The starting design is a 68-residue minibinder of three helices, set against a co-chaperone DjlA N-terminal domain-containing protein from Pseudomonadota. All structures and binding outcomes described here are computed predictions rather than measurements.

Target sequence: MLDRLRHFITEVVTLEAPGHRSFDETGCKLAATALFVHVISLDGKPSGVEIRKLHDLIESRFGLDPGTADKLIESAALVEGEAVDLYRFTSVLMRSLNDEDRLRIVEMMWELVYADGRVSEFEENVVWRAADLLAISSRDRIELKHRVAGKRTAVDPAT

Starting design: SKMMLMRKAKKYAKELLEQVEEGSDDYKETQKLLEIFYEKLKRLDVFDMAVLVFQFREFVDEVKKENQ

Folding the sequences together gives this model.
Amino acid sequence: MLDRLRHFITEVVTLEAPGHRSFDETGCKLAATALFVHVISLDGKPSGVEIRKLHDLIESRFGLDPGTADKLIESAALVEGEAVDLYRFTSVLMRSLNDEDRLRIVEMMWELVYADGRVSEFEENVVWRAADLLAISSRDRIELKHRVAGKRTAVDPAT
Amino acid sequence: SKMMLMRKAKKYAKELLEQVEEGSDDYKETQKLLEIFYEKLKRLDVFDMAVLVFQFREFVDEVKKENQ
Repeated sequence: MLDRLRHFITEVVTLEAPGHRSFDETGCKLAATALFVHVISLDGKPSGVEIRKLHDLIESRFGLDPGTADKLIESAALVEGEAVDLYRFTSVLMRSLNDEDRLRIVEMMWELVYADGRVSEFEENVVWRAADLLAISSRDRIELKHRVAGKRTAVDPAT
Repeated sequence: SKMMLMRKAKKYAKELLEQVEEGSDDYKETQKLLEIFYEKLKRLDVFDMAVLVFQFREFVDEVKKENQ
């Protein structure tokens, strides 16, 4: 235990450069989760449907067990509850994620916003601002909208 | 807040110290390392502090599982 603690503390004190993968991965998951908490909290307390969707997305898309997902969401809520800095969260993601992963973050934000079937102008505006800050191209935005719409039509596969 | 995150860090640190014999040299050394960790946390913004507190909790949970 003690040697492992020394190693942990040494990494914390001496190295937090962008190239340290364990800190980058946790930082990205936390920044993304803070964006998700922010968008579902815009119109007041999140609905039960939005909260369940958030947990489901964090577990499935980040590959986390429910206990770890709960802890990540709790930490993100503490960070989001301070003076929210959309630029801080998106800049972390820009440094660490490729184009495809940034598209997935925005897709998850849309999935959360649509979770209860209602989208406010405030929620829509925040997702658009996040997409801009994450450098999502016009082409990719069109394909993302088509994918979301296709997901709805896939629910009723025809008769 | 940073105060709630520091409180969480100290809670997890107490759980870590429970894995070490009180009064031993290892216990004393663990306490010294934890003080260095707290001083680093105090200098961070809330986002970076939350990242490190989350990672520290994962470290403590891993140690506890190994000692079951």

The binder's second helix lies along the target's N-terminal helix, where binder L33, I36 and F37 cover a nonpolar strip formed by target L5, F8, I9 and V12. The third helix shares that strip and reaches beyond it, placing binder F47 among target residues that include L30, V79 and F89, and binder F54 against target T26, K71 and L72. The first helix rests on target L78 and, farther along, target M1 and L5. Salt bridges link the binder to target R4, R6, E16, K71, E74 and R88.

Each variant is made from the best design so far, called the working design, and compared with it. At first this is the starting design.

## Variant 1: F37→W + F54→D

Binder F37, on helix 2, lies against target F8, I9 and V12, while binder F54, on helix 3, covers target T26, K71 and L72. With both changed, the modelled interaction gets weaker, and the pair is dropped. W37 keeps target F8 and I9 but loses V12, and D54 trades the ring's packing for a hydrogen bond to target S75. Lost nonpolar contact is the likely cost, though either change could be responsible.

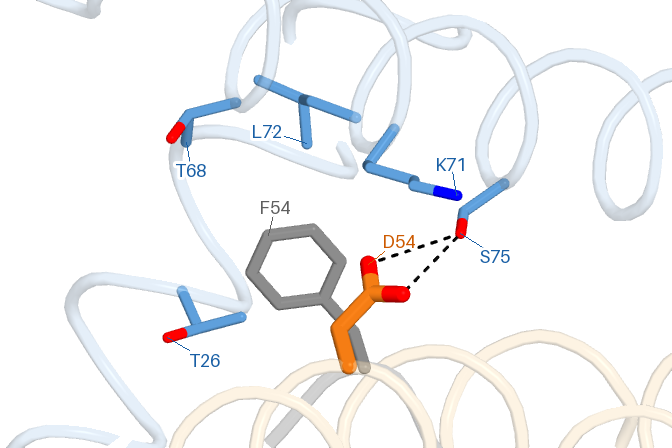
Binder F54→D beside target T26, T68, K71, L72 and S75, with the old side chain gray, the new one orange and target residues blue. Only one of the repeated predictions is pictured each time, with dashes for its possible hydrogen bonds; only those that persist from model to model count as bonds in the text.

## Variant 2: F59→I

On helix 3, binder F59 rests on target R4 and L5. The variant ranks about level with the working design, so F59 stays. Isoleucine touches target F8 instead, and binder F56 picks up target L5, which suggests that neighboring nonpolar side chains can share out this surface in different ways.

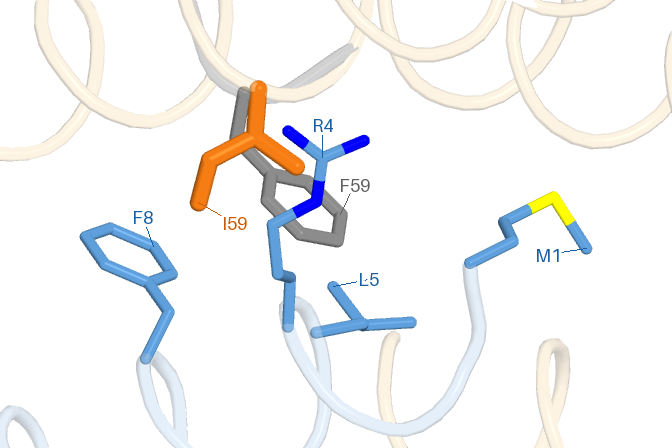
Binder F59→I with target M1, R4, L5 and F8.

## Variant 3: V51→D + R57→F

Both positions are on helix 3: binder V51 touches target T26, and binder R57 leans on target K71 despite their like charges. Predicted binding hardly moves, and neither change is kept. D51 hydrogen-bonds to the backbone of target G27, and F57 lies on target T68 and K71. These gains may be offset by losses elsewhere, including the contact of binder L52 with target F23.

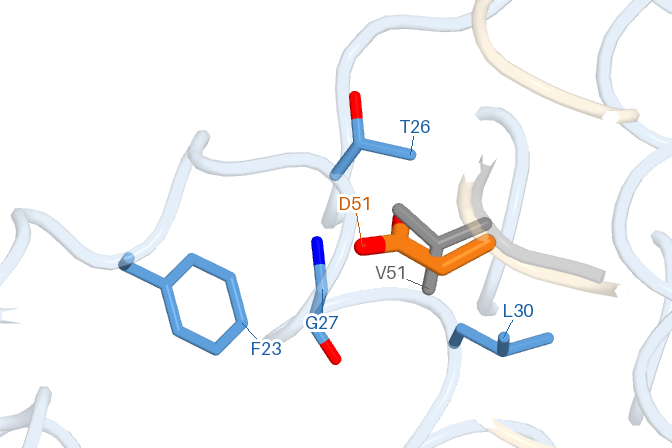
Binder V51→D near target F23, T26, G27 and L30.

## Variant 4: D26→M

Binder D26, on helix 2, only grazes target L2. The modelled interaction stays much the same, and the working design stands. Methionine reaches target M1, but contact with a chain end, which is often mobile, probably offers little.

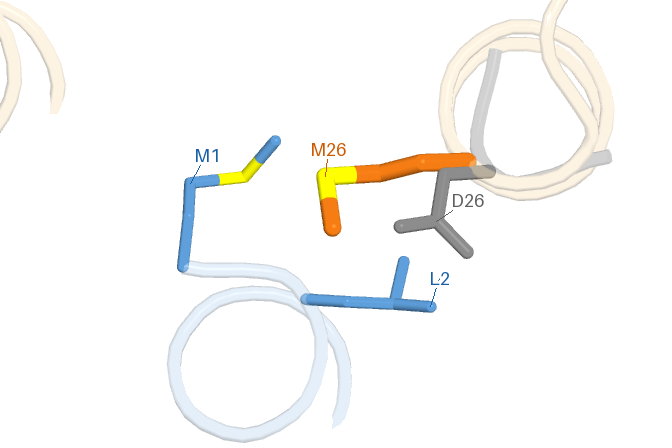
Binder D26→M beside target M1 and L2.

## Variant 5: F56→L

The ring of binder F56, on helix 3, meets target F8. By the score, leucine is neither superior nor inferior, and it is not adopted. It touches the same target residue, so this contact seems not to require a second aromatic ring.

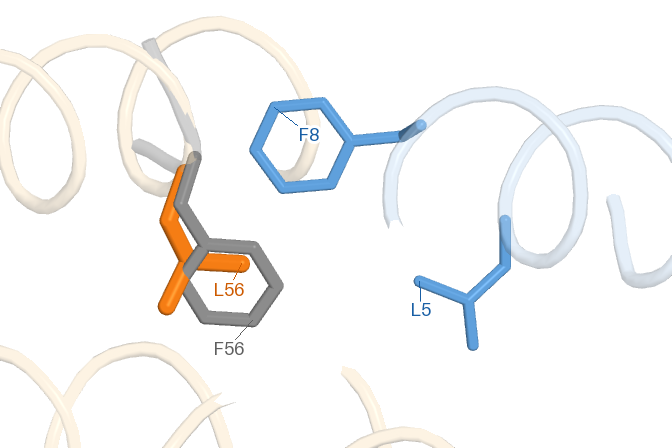
Binder F56→L with target L5 and F8.

## Variant 6: F54→K

Here binder F54, which sits against target T26, K71 and L72, is changed alone. The variant ranks far lower and is discarded. The prediction cannot place this binder reliably, so there are no new contacts to interpret. A flexible, charged side chain is probably a poor substitute for a ring that covers leucine and the nonpolar parts of threonine and lysine.

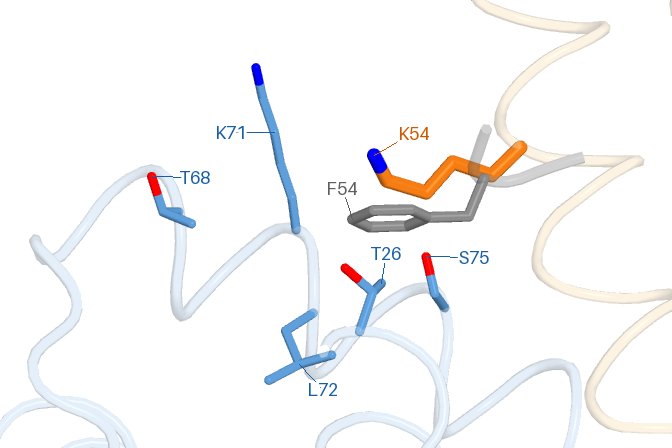
Binder F54→K with target T26, T68, K71, L72 and S75.

## Variant 7: D26→I

A branched, nonpolar side chain replaces binder D26, which has only marginal contact with target L2. Predicted binding is essentially unchanged, and D26 remains. Isoleucine merely brushes target M1 and L2, apparently too lightly to bury useful surface.

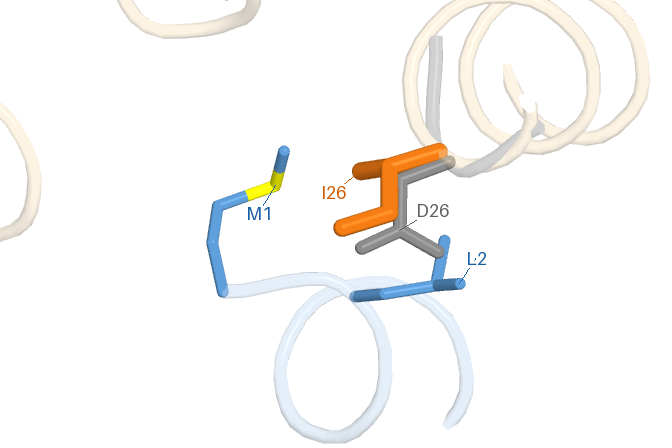
Binder D26→I near target M1 and L2.

## Variant 8: D26→G

This change removes the side chain of binder D26 from its place near target L2. The result ranks about the same and is not carried forward. Glycine also just skims target L2. With methionine, isoleucine and glycine all tolerated, the position appears to contribute little to the interface.

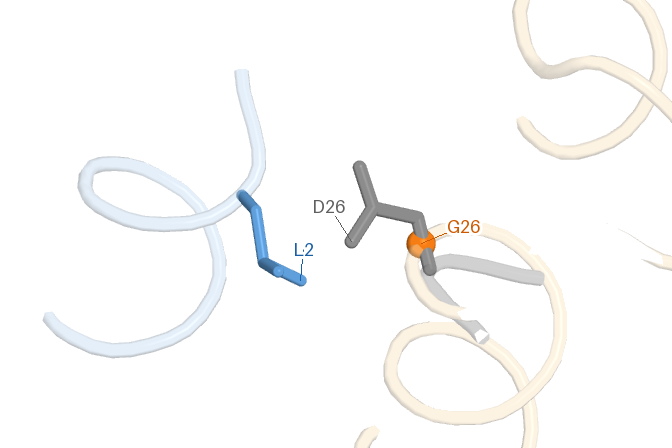
Binder D26→G beside target L2.

## Variant 9: K8→R

On helix 1, binder K8 forms a salt bridge with target E74 and lies against target L78. The variant is comparable by the score, so K8 stays. Arginine preserves both contacts and adds some packing against target E74, suggesting that the two long, positive side chains do much the same job.

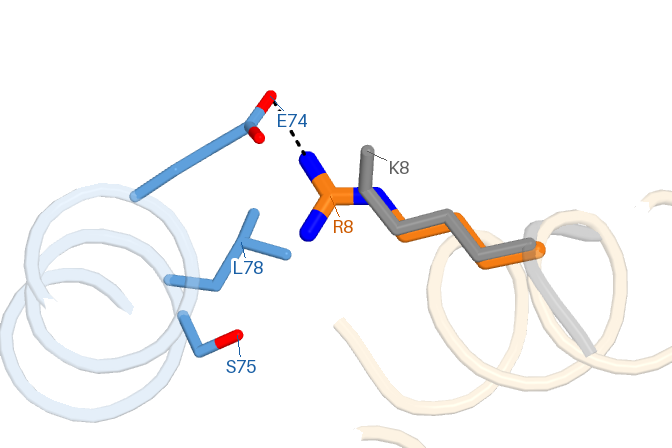
Binder K8→R with target E74, S75 and L78.

## Variant 10: E58→Q

Binder E58, on helix 3, makes only glancing contact with target T68. Removing its charge leaves the modelled interaction about as strong as before, and the change is set aside. Glutamine finds no consistent partner on the target, so there is probably little here to gain or lose by this swap.

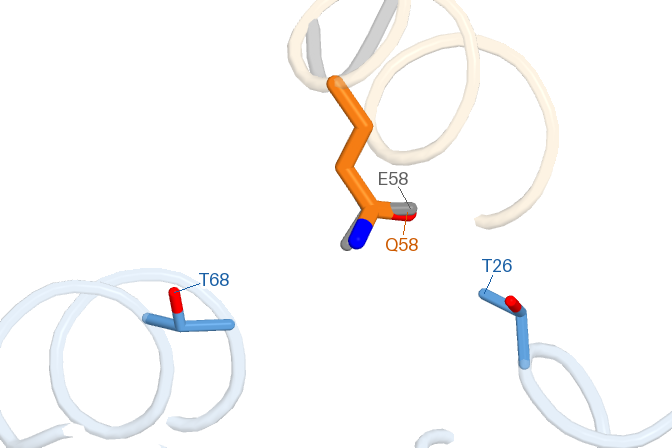
Binder E58→Q near target T26 and T68.

## Variant 11: E62→S

Toward the end of helix 3, binder E62 forms a salt bridge with target R4. Serine is predicted to improve binding, and this variant becomes the working design. S62 hydrogen-bonds to the same arginine. Binder F59 gains contact with target F8 and binder V51 with target G27, while binder L5 leaves target L78. The shorter side chain may let helix 3 settle more closely, and the charge may be dispensable because binder E66 also pairs with target R4.

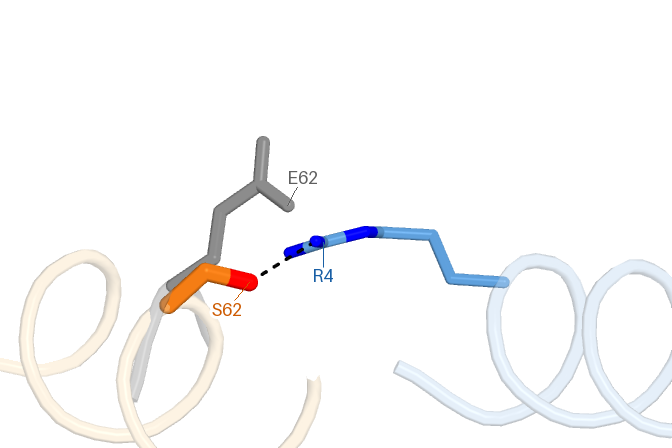
Binder E62→S beside target R4.

## Variant 12: K8→L

Leucine replaces binder K8, the helix 1 partner of target E74 and L78. The variant ranks alongside the working design and is not kept. The salt bridge disappears and leucine scarcely reaches either residue, though binder L5 regains target L78. That bridge seems to add little, as is common for charge pairs exposed to water.

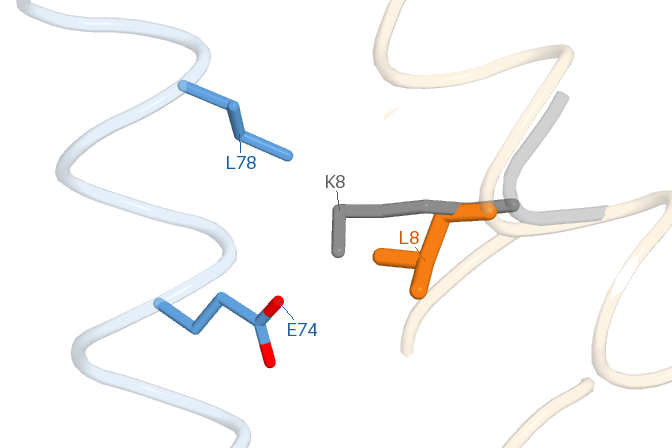
Binder K8→L with target E74 and L78.

## Variant 13: E29→Y + F54→R

Binder E29, on helix 2, touches target L2 and pairs with target R6, while binder F54 covers target T26, K71 and L72. The modelled interaction gets much weaker, and both changes are dropped. The binder shifts on the target: Y29 contacts target L2 and L78 and hydrogen-bonds to the latter's backbone, R54 has no stable partner, and helix 1 loses contacts with target E74, L78 and E82. Given the result with lysine, a positive charge replacing F54 could be enough to explain this, although a contribution from Y29 cannot be excluded.

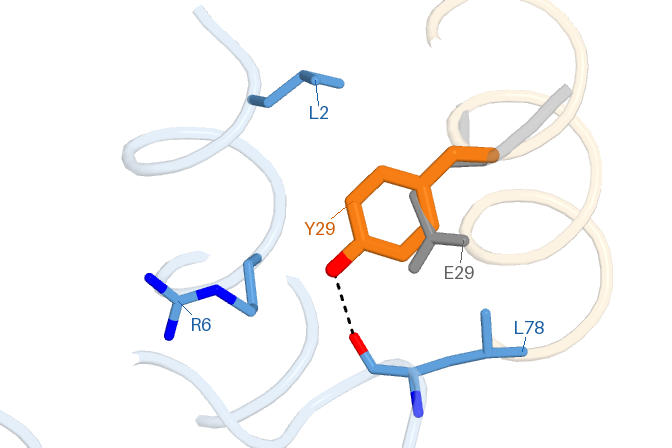
Binder E29→Y with target L2, R6 and L78, the old binder laid onto the new pose.

## Variant 14: F47→Y

Near the start of helix 3, binder F47 is surrounded by target G27, L30, A31, V79, R88, F89 and V92. Adding a hydroxyl is predicted to impair binding, so F47 stays. Tyrosine retains nearly all the packing and hydrogen-bonds to the backbone of target G27, while binder D48 loses contact with target F23. The new bond may not repay the cost of taking a polar group out of water and into this largely nonpolar pocket.

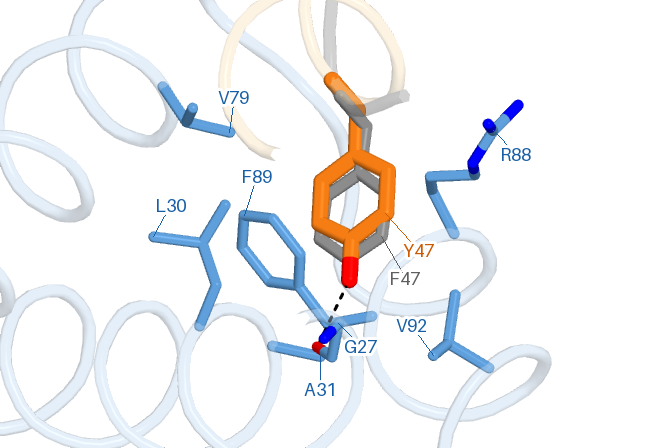
Binder F47→Y among target G27, L30, A31, V79, R88, F89 and V92.

## Variant 15: D48→P

In the working design, binder D48 touches target F23 and forms a salt bridge with target R88. Proline is roughly equal by the score and is not adopted. It keeps the contact with target F23 but cannot pair with R88, and binder D45 loses its bridge to that arginine too. These charge pairs therefore look dispensable, and proline is probably tolerated because it falls near the beginning of helix 3.

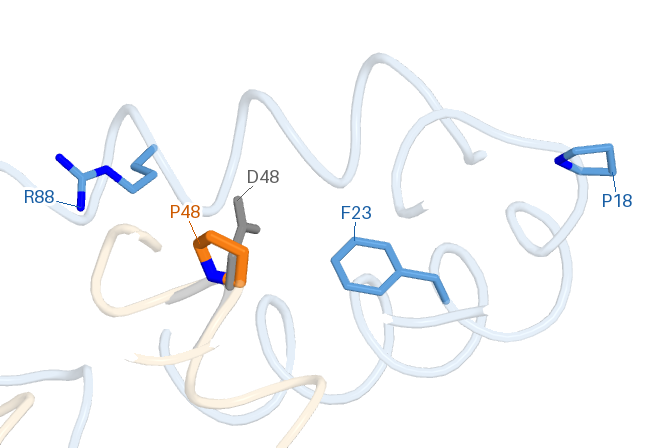
Binder D48→P near target P18, F23 and R88.

## Variant 16: D48→Q + R57→Y

Two charges come off helix 3: binder D48, which contacts target F23 and R88, and binder R57, which lies against the positive target K71. The variant ranks higher, and both changes enter the working design. Q48 keeps target F23 without the salt bridge, Y57 spreads over target T68 and K71, and binder F54 also gains target T68. Replacing a repelling charge with a ring plausibly helps, although binder K11 now sits near target K71. Neither change is tested alone, and the earlier pair containing R57→F made little difference, so the credit belongs to the combination.

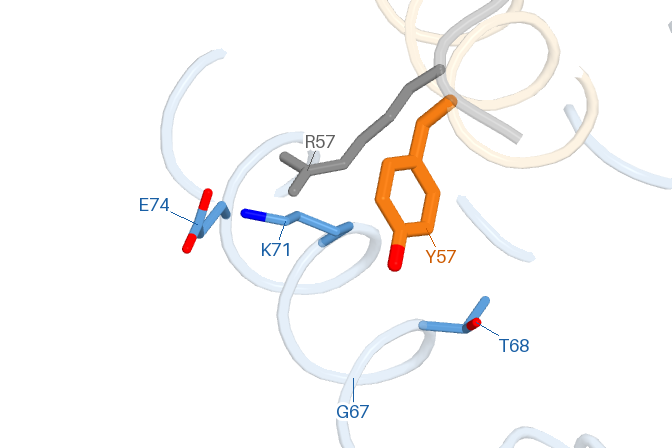
Binder R57→Y with target G67, T68, K71 and E74.

## Variant 17: F47→W

A larger ring replaces binder F47, which now touches target G27, L30, A31, R88 and V92. Predicted binding holds about steady, and phenylalanine is retained. Tryptophan reaches target V79 and F89 but leaves R88, and other contacts lapse, including that of binder V46 with target E82. Taken with the tyrosine result, this suggests that the pocket accepts extra bulk more readily than a hydroxyl at the ring's tip.

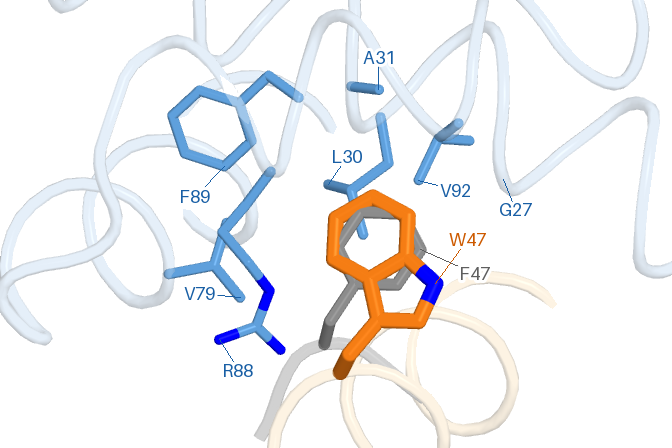
Binder F47→W among target G27, L30, A31, V79, R88, F89 and V92.

## Variant 18: Q55→S

In the middle of helix 3, binder Q55 lies against target F8 and T26 and hydrogen-bonds to target S22 and T26. With serine the modelled interaction gets stronger, and the change joins the working design. S55 gives up those hydrogen bonds and sits against target F8 and F23. Binder Q48 and V51 lose target F23, while V51 gains target L30. A small residue may fit between the target's rings more easily, outweighing the polar contacts it surrenders.

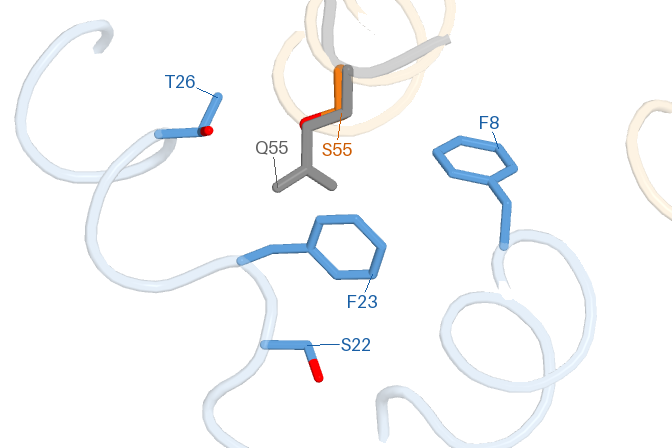
Binder Q55→S with target F8, S22, F23 and T26.

## Variant 19: L52→D + E58→Q

On helix 3, binder L52 nestles against target V12 and F23, whereas binder E58 only brushes target T26, L64 and T68. The pair is far inferior by the score and is rejected. D52 keeps target V12 but loses F23, and Q58 remains peripheral. Binder I36, K40 and L44 also lose their respective contacts with target I9, E16 and L15. Since E58→Q alone was neutral in an earlier design, the likely cause is the aspartate's charge against a nonpolar patch.

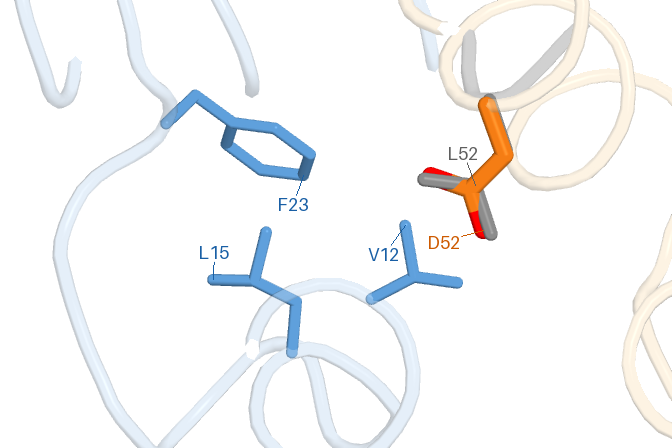
Binder L52→D near target V12, L15 and F23.

## The resulting design

The best design overall is variant 18, which carries D48→Q + Q55→S + R57→Y + E62→S, all on helix 3. It ranks far higher than the starting design, and its interface is predicted with confidence.

Final design: SKMMLMRKAKKYAKELLEQVEEGSDDYKETQKLLEIFYEKLKRLDVFQMAVLVFSFYEFVDSVKKENQ

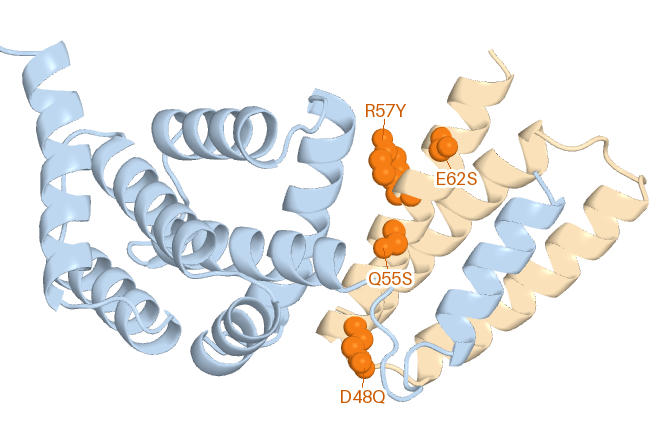
The whole final complex, with the target pale blue, the binder pale orange and the side chains that differ from the start as orange spheres.

The predictions favor a binder that covers this target's nonpolar surfaces with nonpolar side chains. Binder position 47 suits phenylalanine or tryptophan in the pocket around target L30, A31 and V92. Position 54 suits phenylalanine against target T26, K71 and L72, and position 52 appears to need a residue such as leucine against target V12 and F23. Binder L33, F37, F56 and F59 cover the target's N-terminal helix, with leucine tolerated at 56 and isoleucine at 59.

Around that core, the predictions favor uncharged side chains at several binder positions: serine at 55 beside target F8 and F23, serine at 62 beside target R4, and glutamine at 48 together with tyrosine at 57. The salt bridges from binder positions 8 and 48 appear optional, and the single changes tried at 26 and 58 make little difference. The main things to avoid are a charge in place of binder F54, a hydroxyl on the ring of binder F47 and, most likely, an acid in place of binder L52.